Reading the interface between a nanobody and VapC

The starting design is a 121-residue nanobody that rests all three of its binding loops, the CDRs, against the bacterial ribonuclease VapC. Every complex described here is a computed model, and every binding outcome is a prediction drawn from such models.

Target sequence: MNIILLDTNIVSFLYKGDSRAKQYASYLQGQRLAISFMTVAELYQWAAVRRWGAGRKKQLEESLKANYIILAFNIELCQIWREIRAVRRARGKPISPQDAWIAATALQYKLPLVTHNPADFEDIQNLEVITAVS

Starting nanobody: QVQLQESGGGLVQPGGSLRLSCAASGFSLRNNNMYWVRQAPEKGLEWVSVIFFFSFFVYYADSVKGRFTVSRDNAKNTLYLQMNSLKPEDAAQYYCAKITPGDIDDTSYVRGQGTQVTVSS

Here is the predicted structure of the unmutated complex.
Amino acid sequence: MNIILLDTNIVSFLYKGDSRAKQYASYLQGQRLAISFMTVAELYQWAAVRRWGAGRKKQLEESLKANYIILAFNIELCQIWREIRAVRRARGKPISPQDAWIAATALQYKLPLVTHNPADFEDIQNLEVITAVS
Amino acid sequence: QVQLQESGGGLVQPGGSLRLSCAASGFSLRNNNMYWVRQAPEKGLEWVSVIFFFSFFVYYADSVKGRFTVSRDNAKNTLYLQMNSLKPEDAAQYYCAKITPGDIDDTSYVRGQGTQVTVSS
């Protein structure tokens, strides 16, 4: 079993039962699934926008812990994050802070990143991107 | 504590049907991604299907699509594999499994002892 990192959109497709999730099943099966702390934060923001009660939010937390390796930030990650953003800004292709955290996590742990938005992760040295998009 | 127990295997003729059960204890099926896998003699472990805990969709290996159906009964905490139109190549020891995420340095999964499916003409 290898470890793969999921972008937030992939986790969201799985959580919602979105039909696009089917396109990723072959990449995910038999793999250990990891997510960044940033993905957890984004899912909680989504739950807050939808005004989930405490019980439903607790169920989300338990389910994430049961099925994903959750990768926390650390000082080294912050340095990787800044370097990604600096390089992308210098090339005129700025990356969002959220995507930079996810990319930095993939780089720090040397994991392939599965995403539905591969264009957001272009031009990041040493990042392996897996996608069902074109 | 966490345990899986497969049952329902047996001998069947080609074209026949079997229904496998996987009773889970020590955790809730509705919160966990679950797999059916199989192992034929002198072959490696082959995945058959996966059900993701959030999704209503079950994803199947191409070799079993249209013939096998996974379902679960959360009240009984039991996963099922309905196998129809069985072929000799489906003969194997069948396991239900969950992958335990652990930390990045920890590799593990949980499965039962399996149940044997034999298909002979």
């Amino acid at each position: 079993m290898n470890i793969i990192l999921l972008d937030t959109n992939i986790v969201s497709f799985l959580y919602k039962g979105d039909s696009r999730a089917k396109q990723y099943a072959s990449y995910l099966q038999g793999q250990r699934l990891a997510i960044s702390f940033m993905t957890v934060a984004e899912l909680y923001q989504w739950a807050a926008v939808r005004r989930w009660g405490a019980g439903r939010k607790k169920q989300l937390e338990e389910s994430l812990k049961a099925n994903y390796i959750i990768l926390a930030f650390n000082i080294e990650l912050c340095q990787i994050w800044r370097e990604i953003r600096a390089v992308r800004r210098a090339r005129g292709k700025p990356i969002s802070p959220q995507d930079a955290w996810i990319a930095a996590t993939a780089l720090q742990y040397k994991l392939p990143l599965v995403t539905h938005n591969p264009a957001d992760f272009e031009d990041i040295q040493n990042l392996e991107v897996i996608t069902a998009v074109s | 504590q966490v345990q899986l127990q497969e049952s329902g295997g047996g001998l069947v003729q080609p074209g026949g049907s079997l229904r496998l059960s996987c009773a889970a204890s020590g955790f809730s099926l509705r919160n966990n991604n679950m797999y059916w896998v199989r192992q034929a003699p002198e072959k490696g472990l082959e995945w058959v299907s996966v059900i993701f805990f959030f999704s209503f969709f079950v994803y199947y290996a191409d070799s079993v699509k249209g013939r096998f159906t996974v379902s679960r009964d959360n009240a009984k905490n039991t996963l099922y594999l309905q196998m129809n139109s069985l072929k000799p190549e489906d003969a194997a020891q069948y396991y239900c499994a969950k992958i335990t995420p652990g930390d990045i340095d920890d590799t593990s999964y949980v499965r039962g002892q399996g149940t044997q499916v034999t298909v002979s003409s």

Residues are numbered sequentially along each chain, not by an antibody scheme. In CDR1, Asn31 and Asn33 form backbone hydrogen bonds to target Asn67. CDR2 lays aromatic rings against the target's helices, including Phe52 on Leu14 and Leu28, and Phe54 on Leu14 and Tyr15. Framework Trp47 meets target Gln29. In CDR3, Ile99 touches target Met1, while Asp103, Ile104 and Asp106 make backbone hydrogen bonds to target Arg32.

What happens when the binder takes N31Q and G102F together? Asn31 has its backbone bond to target Asn67, and Gly102 only grazes target Ile69. Predicted binding is weaker, and the start remains the running best. The candidate cannot be placed reliably, so its contacts are unknown. A longer amide may fit poorly, or CDR3 may need glycine's flexibility.

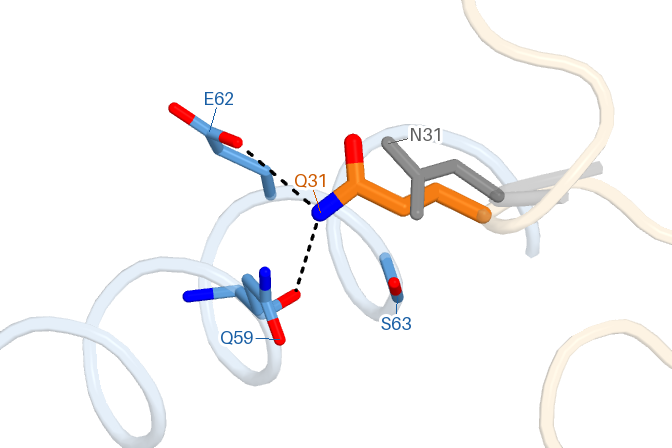
N31Q near target Gln59, Glu62 and Ser63, with the old side chain gray, the new one orange and target residues blue. Here and below, any dashes link polar atoms that lie close in one sampled model; some don't hold up in repeat predictions, and the text doesn't count them.

Does adding a negative charge through S108D matter? Binder Ser108, in CDR3, has no lasting contact with the target. Predicted affinity is about the same, and the mutation is left behind. Aspartate finds no partner either, which probably explains the indifference, although binder Trp47 and Lys98 pick up contacts elsewhere.

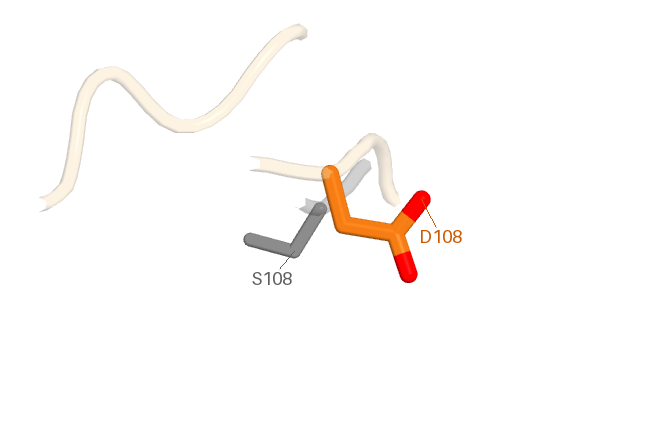
S108D, with no target residue near enough to draw.

How does Y35S fare alongside S108V? Binder Tyr35, in CDR1, brushes target Gly30 and Gln31, while Ser108 stays clear. Predicted binding is far weaker, and both mutations are dropped. No dependable bound arrangement emerges. Losing the large ring may remove support at the base of the loops, but valine could share the blame.

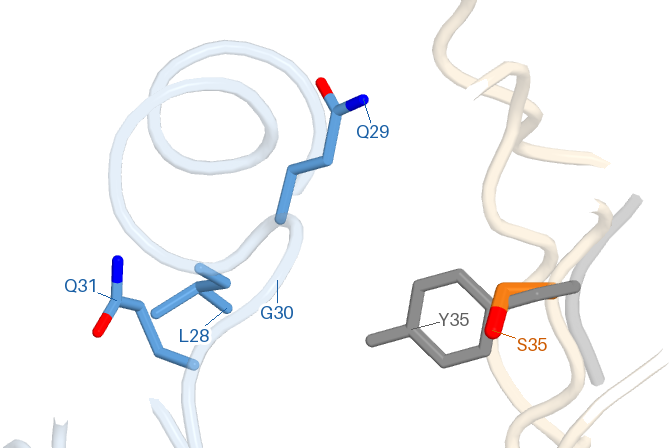
Y35S beside target Leu28, Gln29, Gly30 and Gln31.

What follows from pairing Y59F with D103E? Binder Tyr59, in CDR2, leans on target Ala25, and Asp103 makes a backbone bond to target Arg32. Predicted affinity hardly moves, so the start stays. Phe59 touches target Ala25 and Leu28, while Glu103 loses the bond and merely skims target Ile69. The tyrosine hydroxyl may be dispensable, or a gain and a loss may cancel.

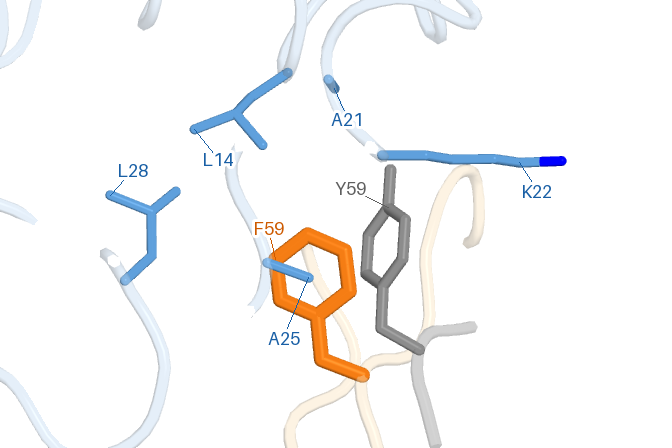
Y59F near target Lys22, Ala25 and Leu28.

What if P101N replaces a rigid CDR3 ring with a polar amide? Binder Pro101 lies against target Ala66, Asn67, Tyr68 and Ile69. The exchange is computed to be roughly neutral and is not kept. Asn101 makes only faint contact, but binder Trp47 gains target Gly30 and binder Phe54 gains target Gln59, perhaps compensating.

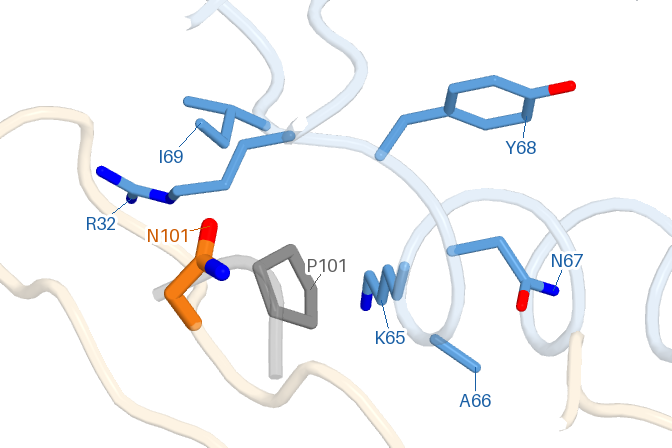
P101N with target Arg32 and the stretch from Lys65 to Ile69.

How does a branched, nonpolar side chain do in CDR1, with N31I? Binder Asn31 engages the target only through its backbone bond to Asn67. Predicted affinity increases, and this candidate becomes the running best. Ile31 keeps the bond and settles against target Glu62 and Ser63, while binder Phe54 reaches target Gln59. Even polar residues offer carbon atoms to pack against, and isoleucine probably covers this helix surface better than asparagine.

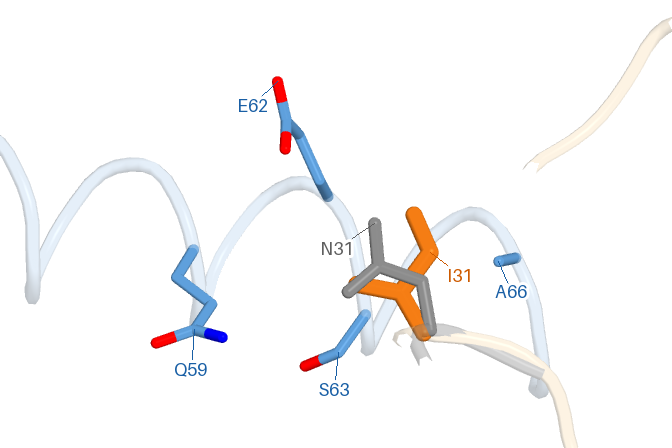
N31I beside target Gln59, Glu62, Ser63 and Ala66.

What does a nonpolar residue do next door, with R30L? Binder Arg30 makes only glancing contact with target Gln59. Predicted affinity is lower, so arginine stays. Leu30 is just as loosely engaged, and CDR3 loses contacts with target Gly30 and Arg32. The local contacts do not explain the result.

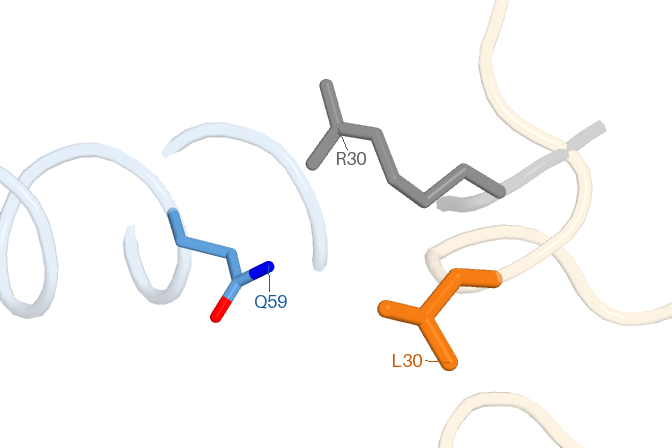
R30L near target Gln59.

Does moving a branch point, as I31L does, make a difference? Binder Ile31 rests on target Glu62 and Ser63 and bonds to Asn67. The swap is computed to be unfavorable and is discarded. Leu31 retains all those partners, but binder Phe54 loses target Gln59, even as binder Tyr35 gains a hydrogen bond. Because the two side chains are isomers, shape seems to matter beyond hydrophobicity.

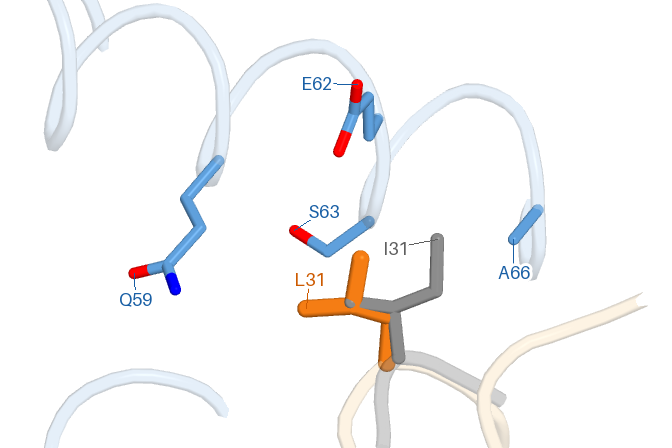
I31L next to target Gln59, Glu62, Ser63 and Ala66.

What comes of trading a ring for a compact branch in Y59V? In the running best, binder Tyr59 spans target Ala25 and Gln29. Predicted affinity decreases, and tyrosine is retained. Val59 reaches only Ala25, and contacts shift in both other loops. Since the earlier phenylalanine candidate holds level, the reach of a ring is plausibly what counts.

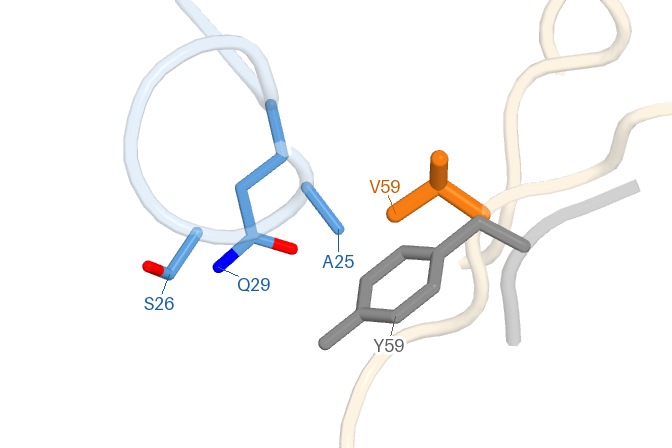
Y59V facing target Ala25, Ser26 and Gln29.

How does the interface respond to N33F? Binder Asn33 now offers just a backbone bond to target Asn67. Predicted binding is stronger, and N33F joins N31I in the running best. Phe33 preserves the bond and nestles against target Leu33, Asn67 and Tyr68. CDR2 adjusts too, with Phe53 meeting target Leu14 and Phe56 meeting target Lys16 and Gly17. The ring likely fills a largely nonpolar space that asparagine leaves open.

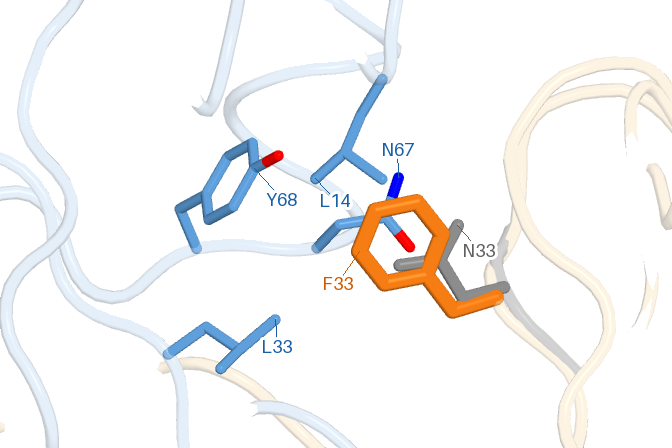
N33F among target Leu14, Leu33, Asn67 and Tyr68.

What about a long, charged side chain in CDR2, through F52R? Binder Phe52 currently sits on target Leu14 and Ala25. Predicted affinity is far lower, and the candidate is set aside. The model yields no trustworthy placement. A reasonable inference is that this nonpolar patch cannot repay the cost of stripping water from arginine's charge.

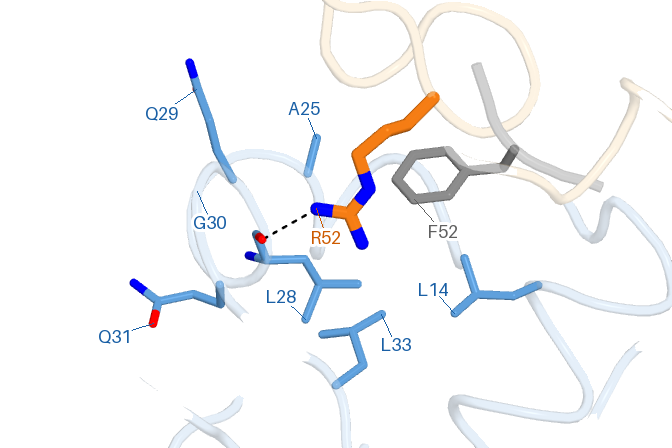
F52R near target Leu14, Ala25, Leu28 and Leu33.

Where do I31Y and T107Q lead together? Binder Ile31 covers target Glu62 and Ser63, and Thr107, in CDR3, presses on target Arg32. Predicted binding is weaker, so neither is adopted. Tyr31 keeps the backbone bond but shifts to target Gln59 and Glu62, while Gln107 scarcely reaches target Met1 and Arg32. Either the displaced CDR1 packing or the looser CDR3 contact could be responsible.

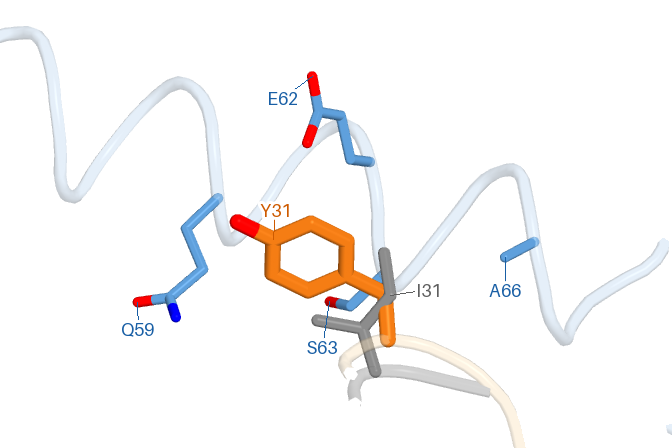
I31Y alongside target Gln59, Glu62, Ser63 and Ala66.

What does a small hydroxyl side chain bring in P101S? Binder Pro101 lies on target Ala66, Asn67 and Tyr68. Predicted affinity is essentially unchanged, and the running best stands. Ser101 hydrogen-bonds to the backbone of target Lys65 and Ala66 and still touches Asn67 and Tyr68. These bonds may only offset the loss of proline's rigidity and of bonds to water.

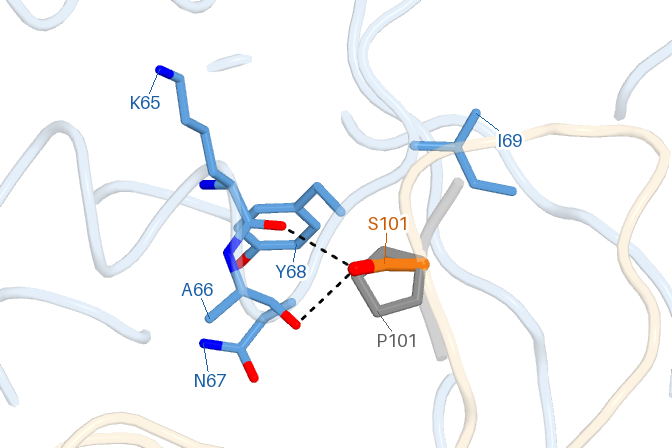
P101S beside target Lys65, Ala66, Asn67 and Tyr68.

How does the isomer swap I99L play out in CDR3? Binder Ile99 contacts target Met1 and Gly30. Predicted affinity decreases sharply, and isoleucine stays. Leu99 leaves both partners and only grazes target Ala66. Binder Tyr35 also loses its packing with target Gln29, as does binder Trp47 with Gly30. Isoleucine's branch close to the backbone may help seat this whole cluster against the target loop.

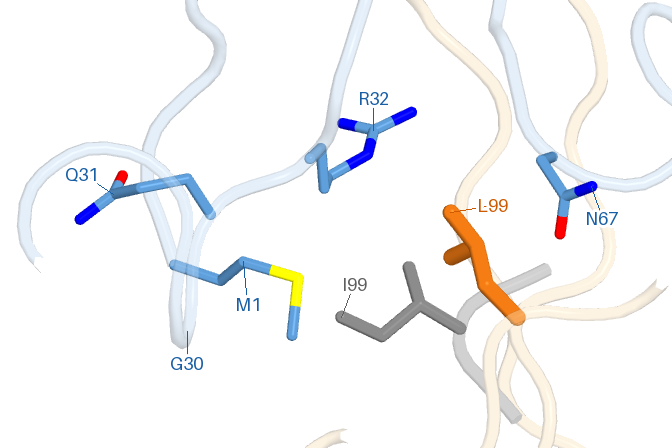
I99L with target Met1, Gly30, Gln31 and Arg32.

What if P101S is combined with Y109I? Binder Pro101 still lies on target Ala66, Asn67 and Tyr68, and the binder's Tyr109 lightly brushes target Met1. Predicted affinity is higher, and both mutations enter the running best. Ser101 repeats its bonds to the target backbone, Ile109 packs against Met1, and binder Ile99 gains target Arg32. Since P101S alone is neutral on the same background, the gain probably comes from Y109I, alone or in cooperation with serine. An aliphatic side chain is a natural partner for methionine.

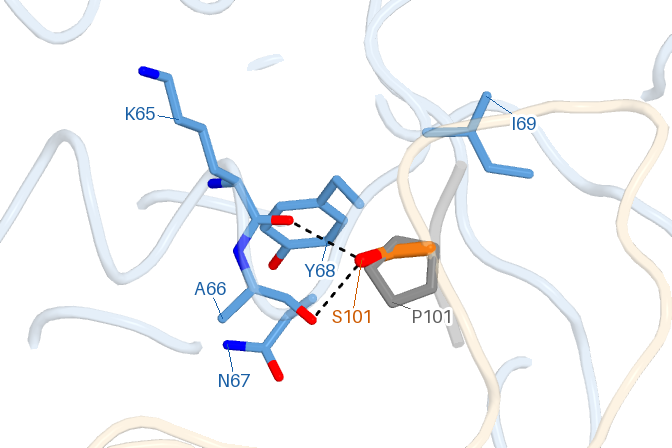
P101S along the target stretch from Lys65 to Ile69.

What results from enlarging one ring and removing another, with F33W and F54G? Binder Phe33 touches target Leu33, Asn67 and Tyr68, while Phe54 touches target Tyr15 and Gln59. The pair is computed to be strongly unfavorable and is rejected. Trp33 exchanges target Tyr68 for Leu14, Gly54 holds no stable contact, and binder Arg30 loses a hydrogen bond to Gln59. An emptied site and a crowded one are both plausible causes.

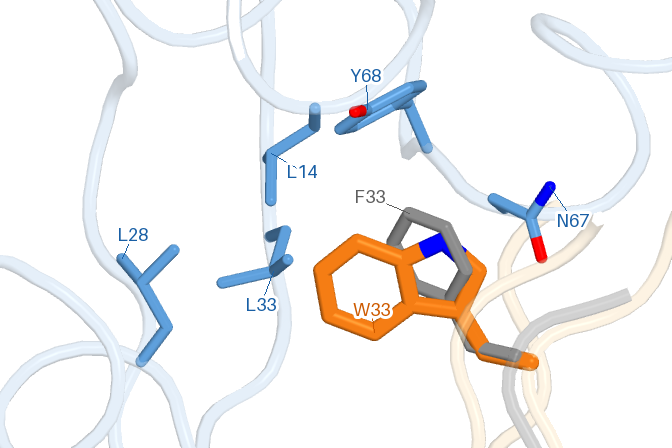
F33W amid target Leu14, Leu28, Leu33, Asn67 and Tyr68.

How do two exchanges among aromatics, Y35F and F54W, turn out? Binder Tyr35 now rests on target Gln29 and Gly30 and hydrogen-bonds to the Gly30 backbone, and Phe54 sits against target Tyr15 and Gln59. Predicted binding is much weaker, and neither is kept. Phe35 lacks the bonding hydroxyl and hardly meets Gly30. Trp54 keeps its partners, but binder Phe53 and Phe56 lose contacts. The missing bond, the bulkier ring or both may be at fault.

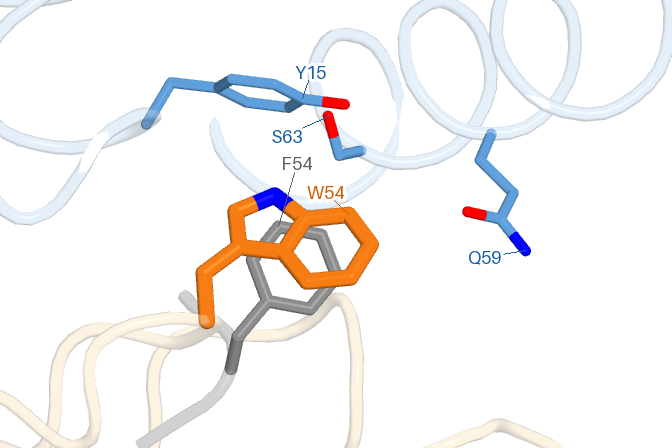
F54W near target Tyr15, Gln59 and Ser63.

What is the effect of F54M with I104F? Binder Phe54 leans on target Tyr15 and Gln59, and Ile104 on the target's Ile3 and Tyr109. Predicted affinity decreases, leaving the running best in place. Met54 only skims the old partners, and binder Phe53 loses target Leu14 and Tyr68. Phe104 retains its packing and its backbone bond to target Arg32. This hints that the lost CDR2 ring matters, though neither mutation is tested alone.

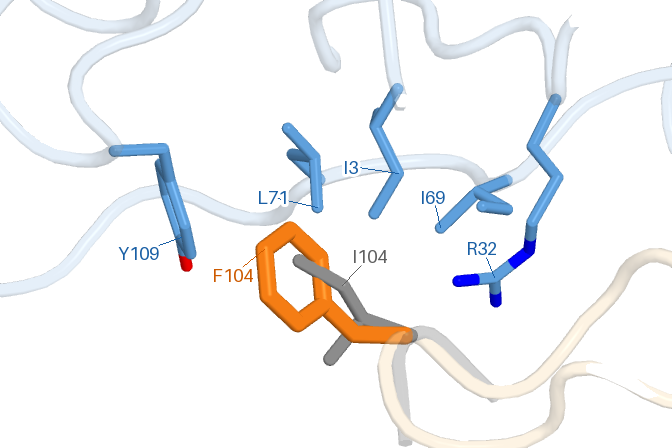
I104F with target Ile3, Arg32, Ile69, Leu71 and Tyr109.

The best candidate overall carries N31I, N33F, P101S and Y109I. Its predicted binding is far stronger than that of the start, and its interface is modeled with confidence.

Final nanobody: QVQLQESGGGLVQPGGSLRLSCAASGFSLRINFMYWVRQAPEKGLEWVSVIFFFSFFVYYADSVKGRFTVSRDNAKNTLYLQMNSLKPEDAAQYYCAKITSGDIDDTSIVRGQGTQVTVSS

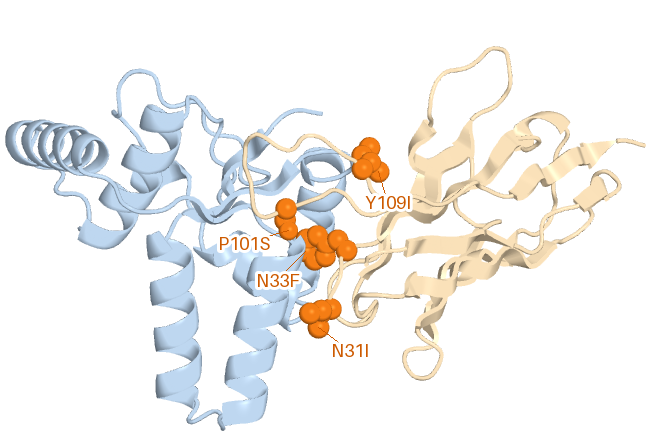
The whole final complex, with the target pale blue, the binder pale orange and side chains that differ from the start as orange spheres.

Against this face of VapC, the predictions favor closely fitted nonpolar side chains around backbone hydrogen bonds to target Asn67 and Arg32. In CDR1, that means isoleucine at 31 on target Glu62 and Ser63, phenylalanine at 33 against target Leu33 and Tyr68, and probably tyrosine at 35 for its bond to target Gly30. In CDR2, they favor phenylalanine at 52 on target Leu14, probably phenylalanine at 54 on target Tyr15, and an aromatic ring at 59 over target Ala25. In CDR3, isoleucines at 99 and 109 meet target Met1, and another at 104 covers target Ile3. Binder position 101 accepts proline, serine or asparagine.

The predictions argue against arginine at binder position 52, a short side chain at 59 and leucine in place of Arg30. They also discourage treating similar side chains as interchangeable, since predicted affinity is lower with leucine than with isoleucine at 31, and far lower at 99.